# A minibinder against a GP46 family protein

The target was a GP46 family protein from Chromobacteriaceae: MDAFISPQTRDYDGTQVTSLENAVYLRLTTPRGSLWHDPTLGSRLHLLAREKDVARVRRLGEEYVREALQPLLDDGRALSLEVFGIRLERGFIAVYAQLTDANGNAVPLNAWVPVS

The starting binder was this sequence: QSFMFSLFNRAKASGKPDAWKILKNFGKLYQELLDQLSDDQAEQFLRIADKFAAAGGEDWDEFISLVPKSILAKLDPALLEKARKAYEDVINQ

Every structure and binding effect described here was computed, not measured.

## The second helix and the target's strands

Our first candidate was Trp20Thr, in the binder's second helix. The tryptophan lay across the target's Glu82, Phe84, Tyr96, Ala97 and Gln98, and hydrogen-bonded to Glu82. Compared with the starting design, the binder carrying Trp20Thr showed a large loss of predicted affinity. It could not be placed reliably on the target. A small threonine probably could not cover the strand surface that the broad indole ring had spanned.

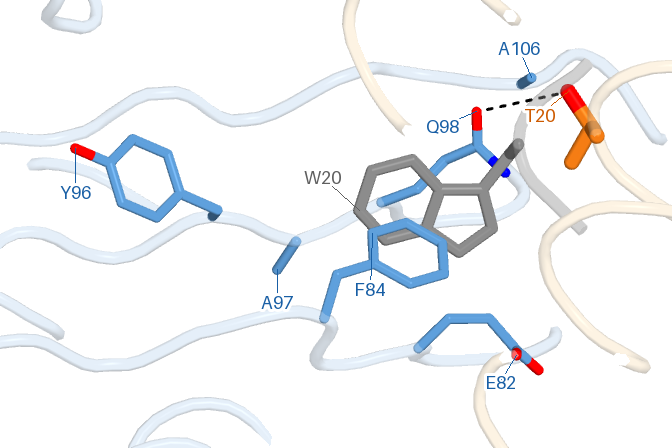
Trp20Thr, with the old side chain in gray, the new one in orange, and target residues including Glu82, Phe84 and Tyr96 in blue. Here and below, any dashes link polar atoms that lie close in one sampled model; the text goes by what most predictions agree on, which may be fewer bonds.

Next came Gly27Leu, farther along that helix, where glycine only grazed the target's Phe84 and Ile86. Introducing Gly27Leu sharply decreased the binder's predicted affinity. With no dependable model of the complex, we could only suppose that leucine did not fit among the neighboring side chains as they then stood.

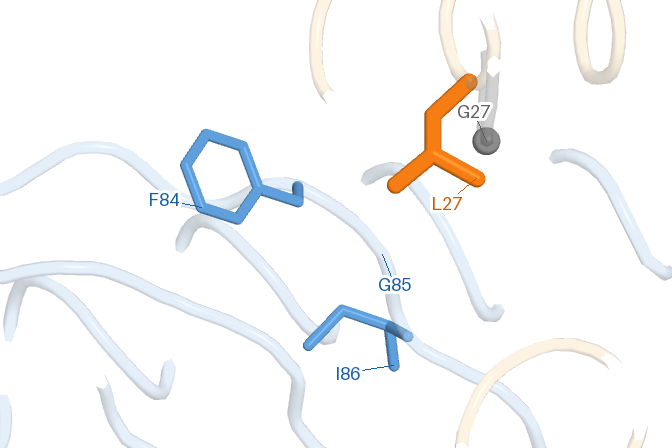
Gly27Leu beside the target's Phe84, Gly85 and Ile86.

Now consider Phe5Val together with Lys24Tyr. In the binder's first helix, Phe5 rested on the target's Tyr96 and Trp112, while Lys24, in the second, leaned on the target's Phe84. Relative to the current lead, still the starting design, computed affinity was greatly lowered. No convincing binding arrangement emerged. Losing one aromatic ring or accommodating another could have been responsible, and the pair did not let us separate them.

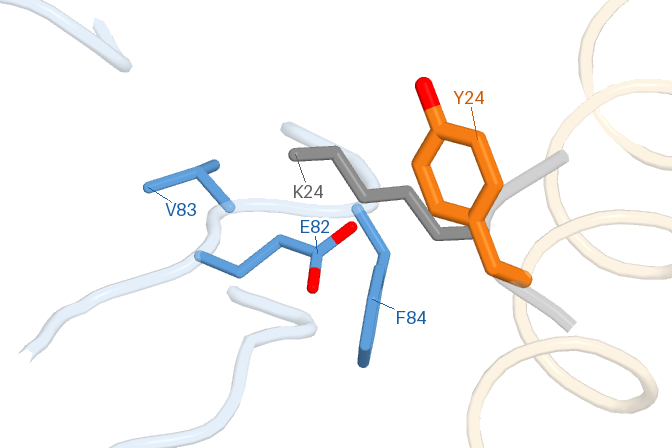
Lys24Tyr near the target's Glu82, Val83 and Phe84.

Gln31Phe replaced a second-helix glutamine that touched the target's Arg58 and Ile86 and hydrogen-bonded to the backbone of its Arg87. With phenylalanine swapped in, the design ended up a much weaker binder in the prediction. Its position on the target was uncertain. A rigid, nonpolar ring plausibly made a poor substitute for a flexible amide beside an arginine and a polar backbone.

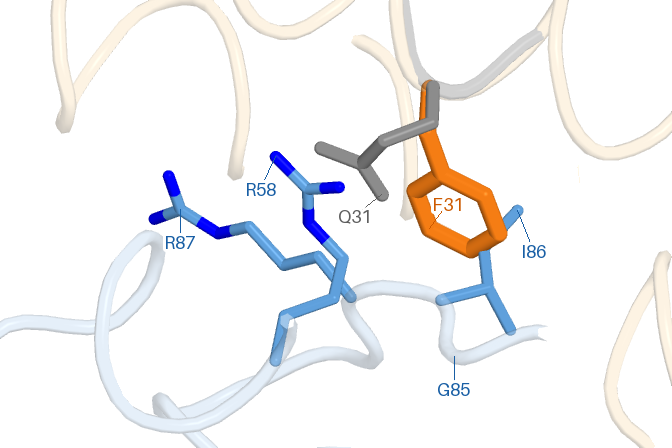
Gln31Phe laid onto the earlier design's pose, with the target's Arg58, Ile86 and Arg87.

Lys28Tyr altered a second-helix lysine that had no persistent contact with the target. In comparison with the current lead, this candidate showed a steep loss of modelled affinity. No trustworthy complex was found, and the lysine's contacts did not explain the result. None of these changes was carried forward.

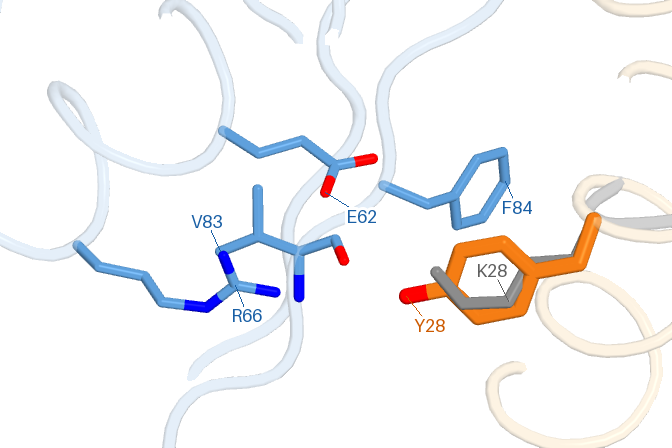
Lys28Tyr overlaid on the earlier design's pose, with the target's Glu62, Arg66, Val83 and Phe84.

## Around the target's Phe84

We then came to Leu23Phe together with Gly27Leu, a turn apart on the second helix. The binder's Leu23 sat against the target's Phe84, and Gly27 scarcely reached that ring or the target's Ile86. Introducing the pair increased predicted affinity, and this candidate became the current lead.

The new Phe23 met the target's Tyr96, while Leu27 nestled against the target's Phe84, Ile86 and Tyr96. Among other shifts, the binder's Lys28 gained contact with target Phe84, the binder's Met4 traded that ring for target Leu88, and the salt bridge from binder Asp35 to target Arg58 disappeared. Recall that Gly27Leu had fared badly alone. Perhaps moving the contact at position 23 toward Tyr96 made room for leucine on this hydrophobic patch. Leu23Phe was never tried alone, so its separate contribution remained unknown.

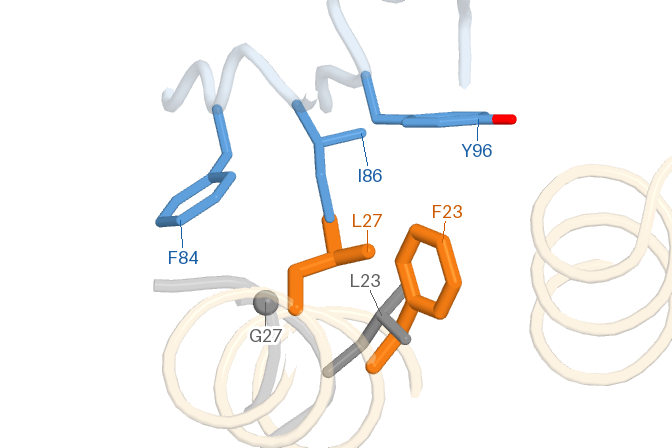
Leu23Phe and Gly27Leu with the target's Phe84, Ile86 and Tyr96.

Take Lys28Phe, made where the binder's lysine now lay against the target's Phe84. Relative to the current lead, expected affinity was much lower. The binder had no well-defined placement. Lysine can lay its flexible carbon chain on a ring while keeping its charged tip in water, and phenylalanine may have failed to reproduce that combination.

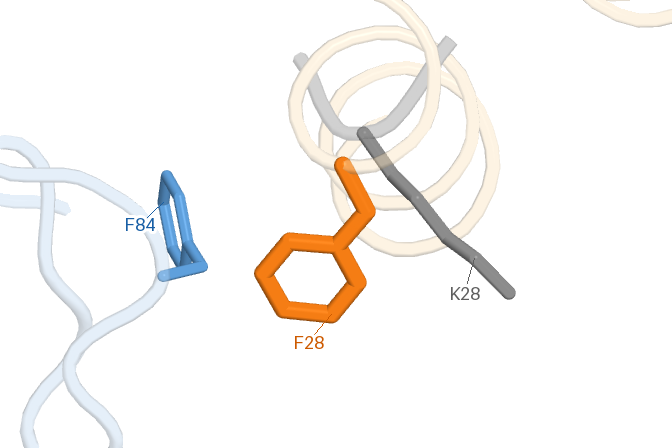
Lys28Phe next to the target's Phe84.

Leu27Phe enlarged the leucine that touched the target's Phe84, Ile86 and Tyr96. With this change swapped in, the design came out a far weaker binder by computation. No reliable complex emerged. The likeliest reading was that the space beside the binder's Phe23 accepted leucine but not a wider, stiffer ring.

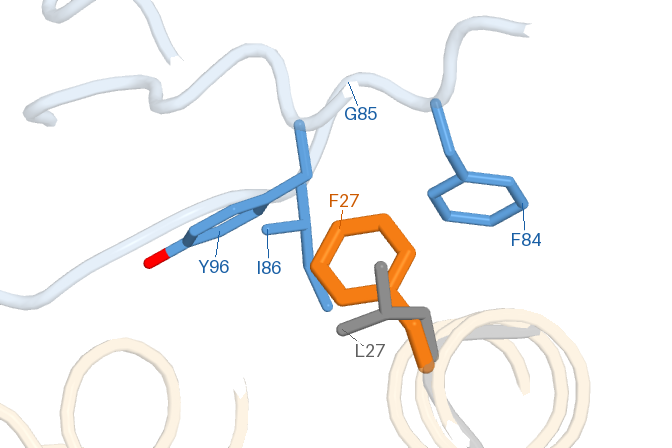
Leu27Phe laid onto the earlier design's pose, with the target's Phe84, Ile86 and Tyr96.

Trp20His put a smaller ring where tryptophan covered the target's Glu82, Val83, Tyr96, Ala97 and Gln98 and hydrogen-bonded to Glu82. Compared with the current lead, the binder carrying histidine showed a large loss of predicted affinity. How it would sit was unresolved. Histidine, like threonine, can form hydrogen bonds, so the two results suggested that tryptophan's broad surface was what mattered. The current lead kept Trp20, Leu27 and Lys28.

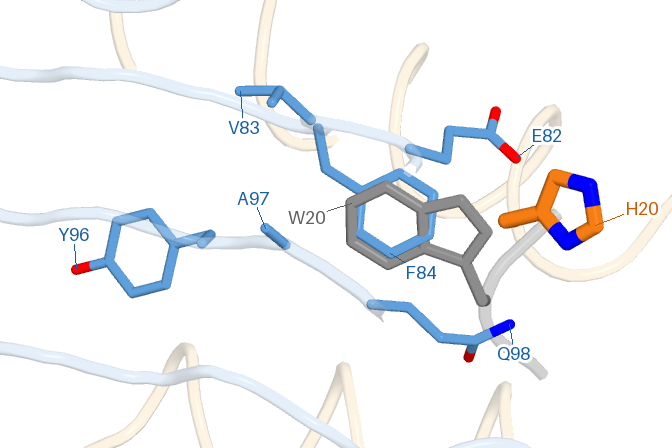
Trp20His among the target's Glu82, Val83, Phe84, Tyr96 and Gln98.

## The flanks at the target's Pro108 and Arg87

The next candidate combined Lys12Met and Ala42Glu. The binder's Lys12, in the first helix, rested on the target's Pro108, and Ala42, in the third, just brushed the target's Arg87. Introducing both greatly decreased computed affinity. There was no credible bound structure to inspect. Together the changes made the binder more negative, which may have mattered, but neither could be blamed individually.

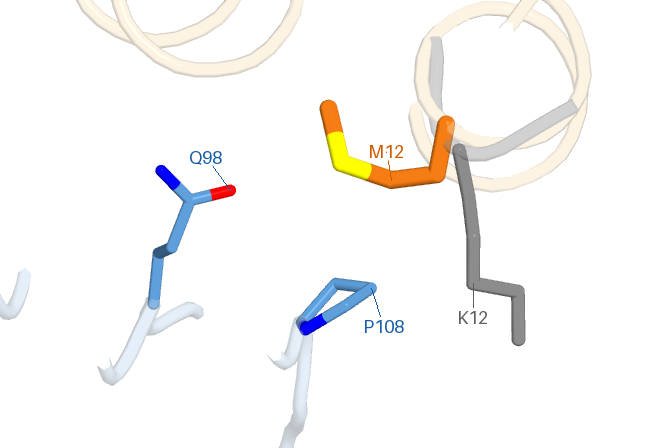
Lys12Met overlaid on the earlier design's pose, with the target's Gln98 and Pro108.

Consider Gln31Trp. Here the binder's glutamine still touched the target's Arg58 and hydrogen-bonded to the backbone of its Arg87. Relative to the current lead, predicted affinity was sharply lowered. The binding geometry was again uncertain. As with phenylalanine, a bulky aromatic seemed ill suited to a site occupied by a slender polar side chain.

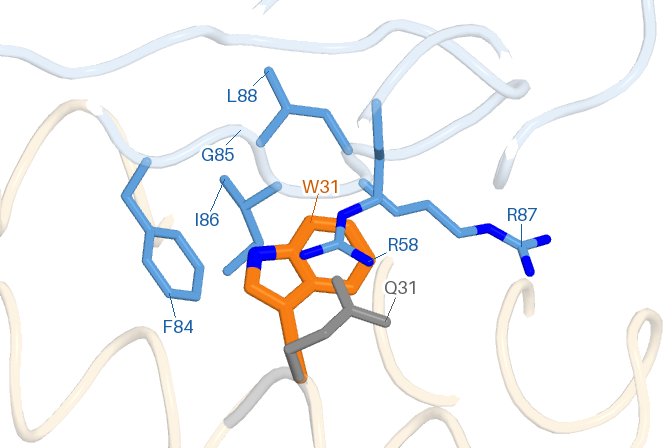
Gln31Trp laid onto the earlier design's pose, with the target's Arg58, Ile86 and Arg87.

Lys12Tyr changed only the first-helix lysine that rested on the target's Pro108. With tyrosine swapped in, the design ended up a much stronger binder in the prediction. It became the current lead, with Tyr12 joining Phe23 and Leu27.

The tyrosine kept the contact with Pro108 and also reached the target's Gln98, touching it and forming a hydrogen bond. Aromatic rings sit well against proline, and tyrosine adds a polar tip, so the gain probably came from satisfying both neighbors at once. Elsewhere, the binder's Trp20 regained contact with target Phe84 and lost its hydrogen bond to target Glu82, another hint that this bond was dispensable.

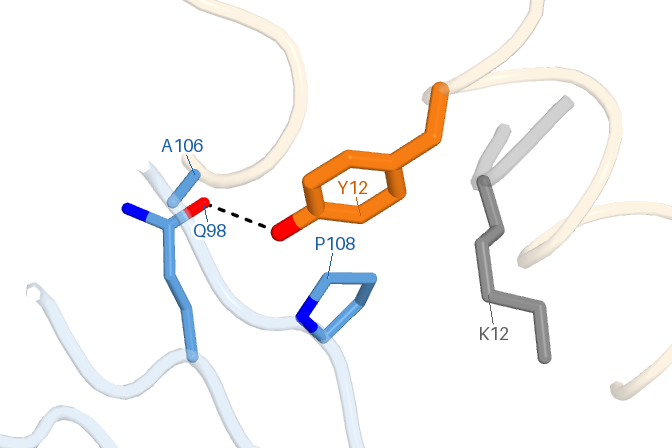
Lys12Tyr with the target's Gln98, Ala106 and Pro108.

Leu34Ile reshaped a second-helix side chain that made only glancing contact with the target's Arg87. In comparison with the current lead, this candidate showed essentially no change in modelled affinity, and it was not kept. Isoleucine skimmed Arg87 just as lightly, although the binder's Tyr30 lost contact with target Ile86 and a backbone hydrogen bond between binder Asp39 and target Arg87 vanished. A conservative change at the rim apparently mattered little.

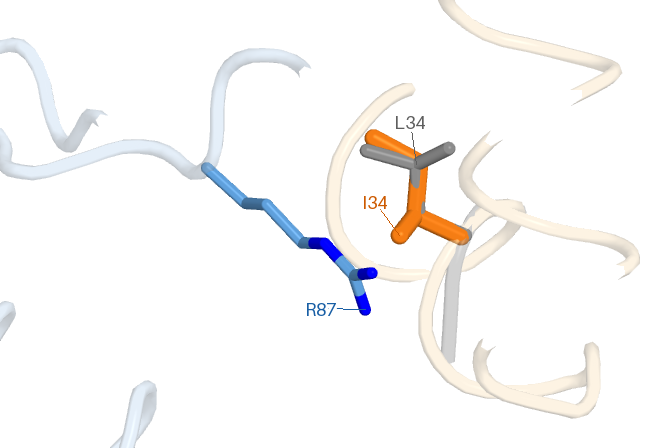
Leu34Ile beside the target's Arg87.

## The strand surface at the target's Tyr96 and Phe84

Trp20Ile placed a branched hydrophobic residue where tryptophan spanned the target's Glu82, Val83, Phe84, Tyr96, Ala97 and Gln98. Introducing it steeply decreased predicted affinity, so tryptophan stayed. The candidate found no clear position on the target. Taken with threonine and histidine, isoleucine suggested that polarity, a small ring and hydrophobicity were each inadequate substitutes for the large, flat indole.

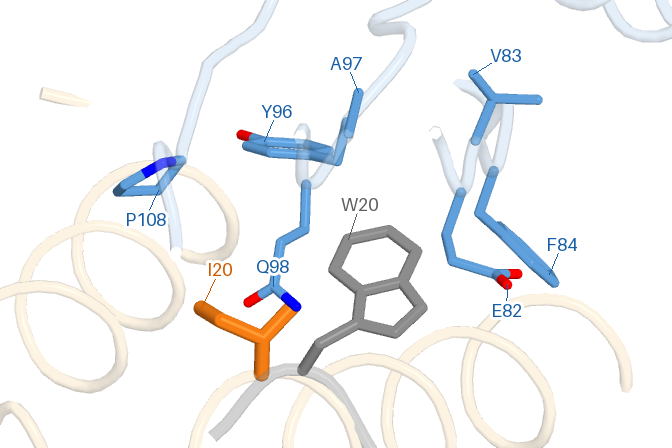
Trp20Ile overlaid on the earlier design's pose, with the target's Glu82, Phe84, Tyr96 and Gln98.

Now take Phe8Gln, in the binder's first helix, where phenylalanine pressed against the target's Tyr96, Pro108 and Leu109. Relative to the current lead, computed affinity was raised, and the change was carried forward.

The binder's new Gln8 still touched Tyr96 and Pro108. It also hydrogen-bonded to the target's own Gln8, to its Asn110 and to the backbone of its Leu109. This site offered polar partners that a phenyl ring could not satisfy, and an amide, which both donates and accepts hydrogen bonds, probably matched them better. Meanwhile, the binder's Met4 and Tyr30 gained contact with target Leu88, with Tyr30 leaving target Ile86.

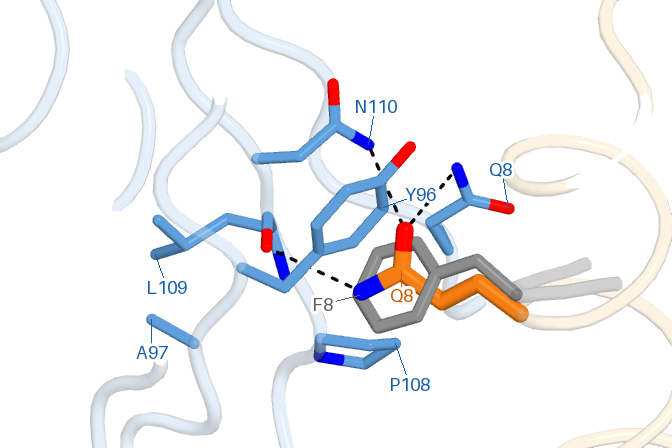
The binder's Phe8Gln with the target's Gln8, Tyr96, Pro108, Leu109 and Asn110.

Lys28Asn shortened and neutralized the second-helix side chain lying against the target's Phe84. With asparagine swapped in, the design ended up a weaker binder by prediction, and the change was dropped. Asparagine still touched Phe84. The binder's Met4 and Tyr30 lost target Leu88, while Tyr30 returned to target Ile86, binder Ser2 reached target Trp112, and binder Gln31 hydrogen-bonded to the backbone of target Arg87. These trades gave no clear explanation. Tyrosine, phenylalanine and asparagine all lacked lysine's charge and long flexible chain, so either feature may have mattered.

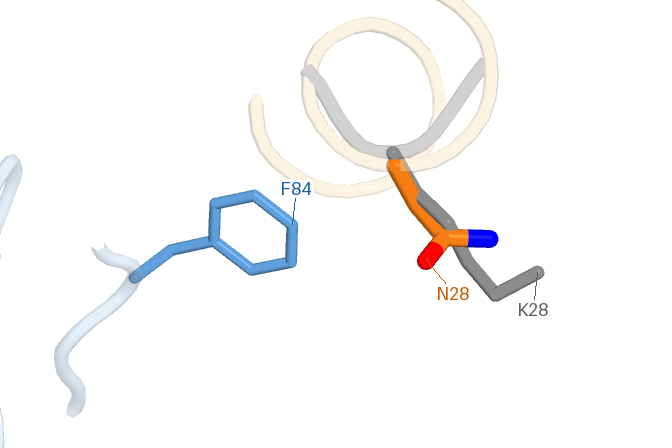
Lys28Asn next to the target's Phe84.

## The whole interface

The best design overall carried Phe8Gln, Lys12Tyr, Leu23Phe and Gly27Leu. It was predicted to bind far better than the start, and its interface was modelled with confidence.

Its sequence was: QSFMFSLQNRAYASGKPDAWKIFKNFLKLYQELLDQLSDDQAEQFLRIADKFAAAGGEDWDEFISLVPKSILAKLDPALLEKARKAYEDVINQ

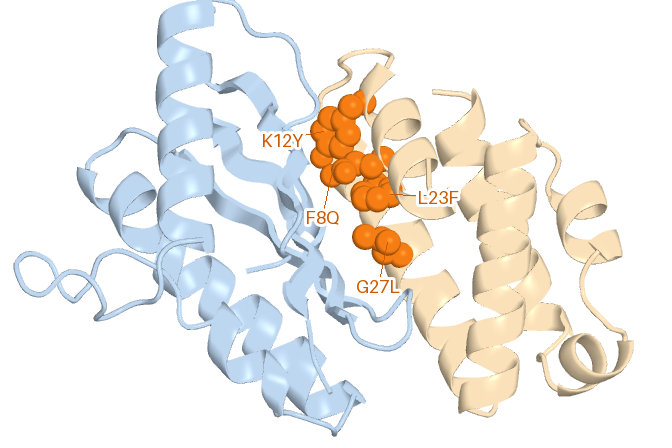
The final complex, with the target in pale blue, the binder in pale orange, and side chains that differ from the start as orange spheres.

So what did this target want from a binder? The predictions favored a closely fitted hydrophobic center over the target's Phe84, Ile86 and Tyr96. On the binder, that meant a broad tryptophan at position 20, and leucine at 27 accompanied by phenylalanine at 23. Beside the target's Pro108, they favored side chains that combined close contact with hydrogen bonding: tyrosine at 12, reaching target Gln98, and glutamine at 8, reaching the target's Gln8, Asn110 and Leu109 backbone.

They also favored keeping the binder's flexible, polar Lys28 and Gln31. At the target's loop, the binder's Met4, Tyr30 and Leu46 gathered around target Leu88, and binder Asp39 formed a salt bridge with target Arg87, although those binder positions were never varied.

The predictions argued against shrinking the binder's Trp20, against aromatic rings at 27, 28 or 31, against asparagine at 28, and against installing Leu27 without Phe23.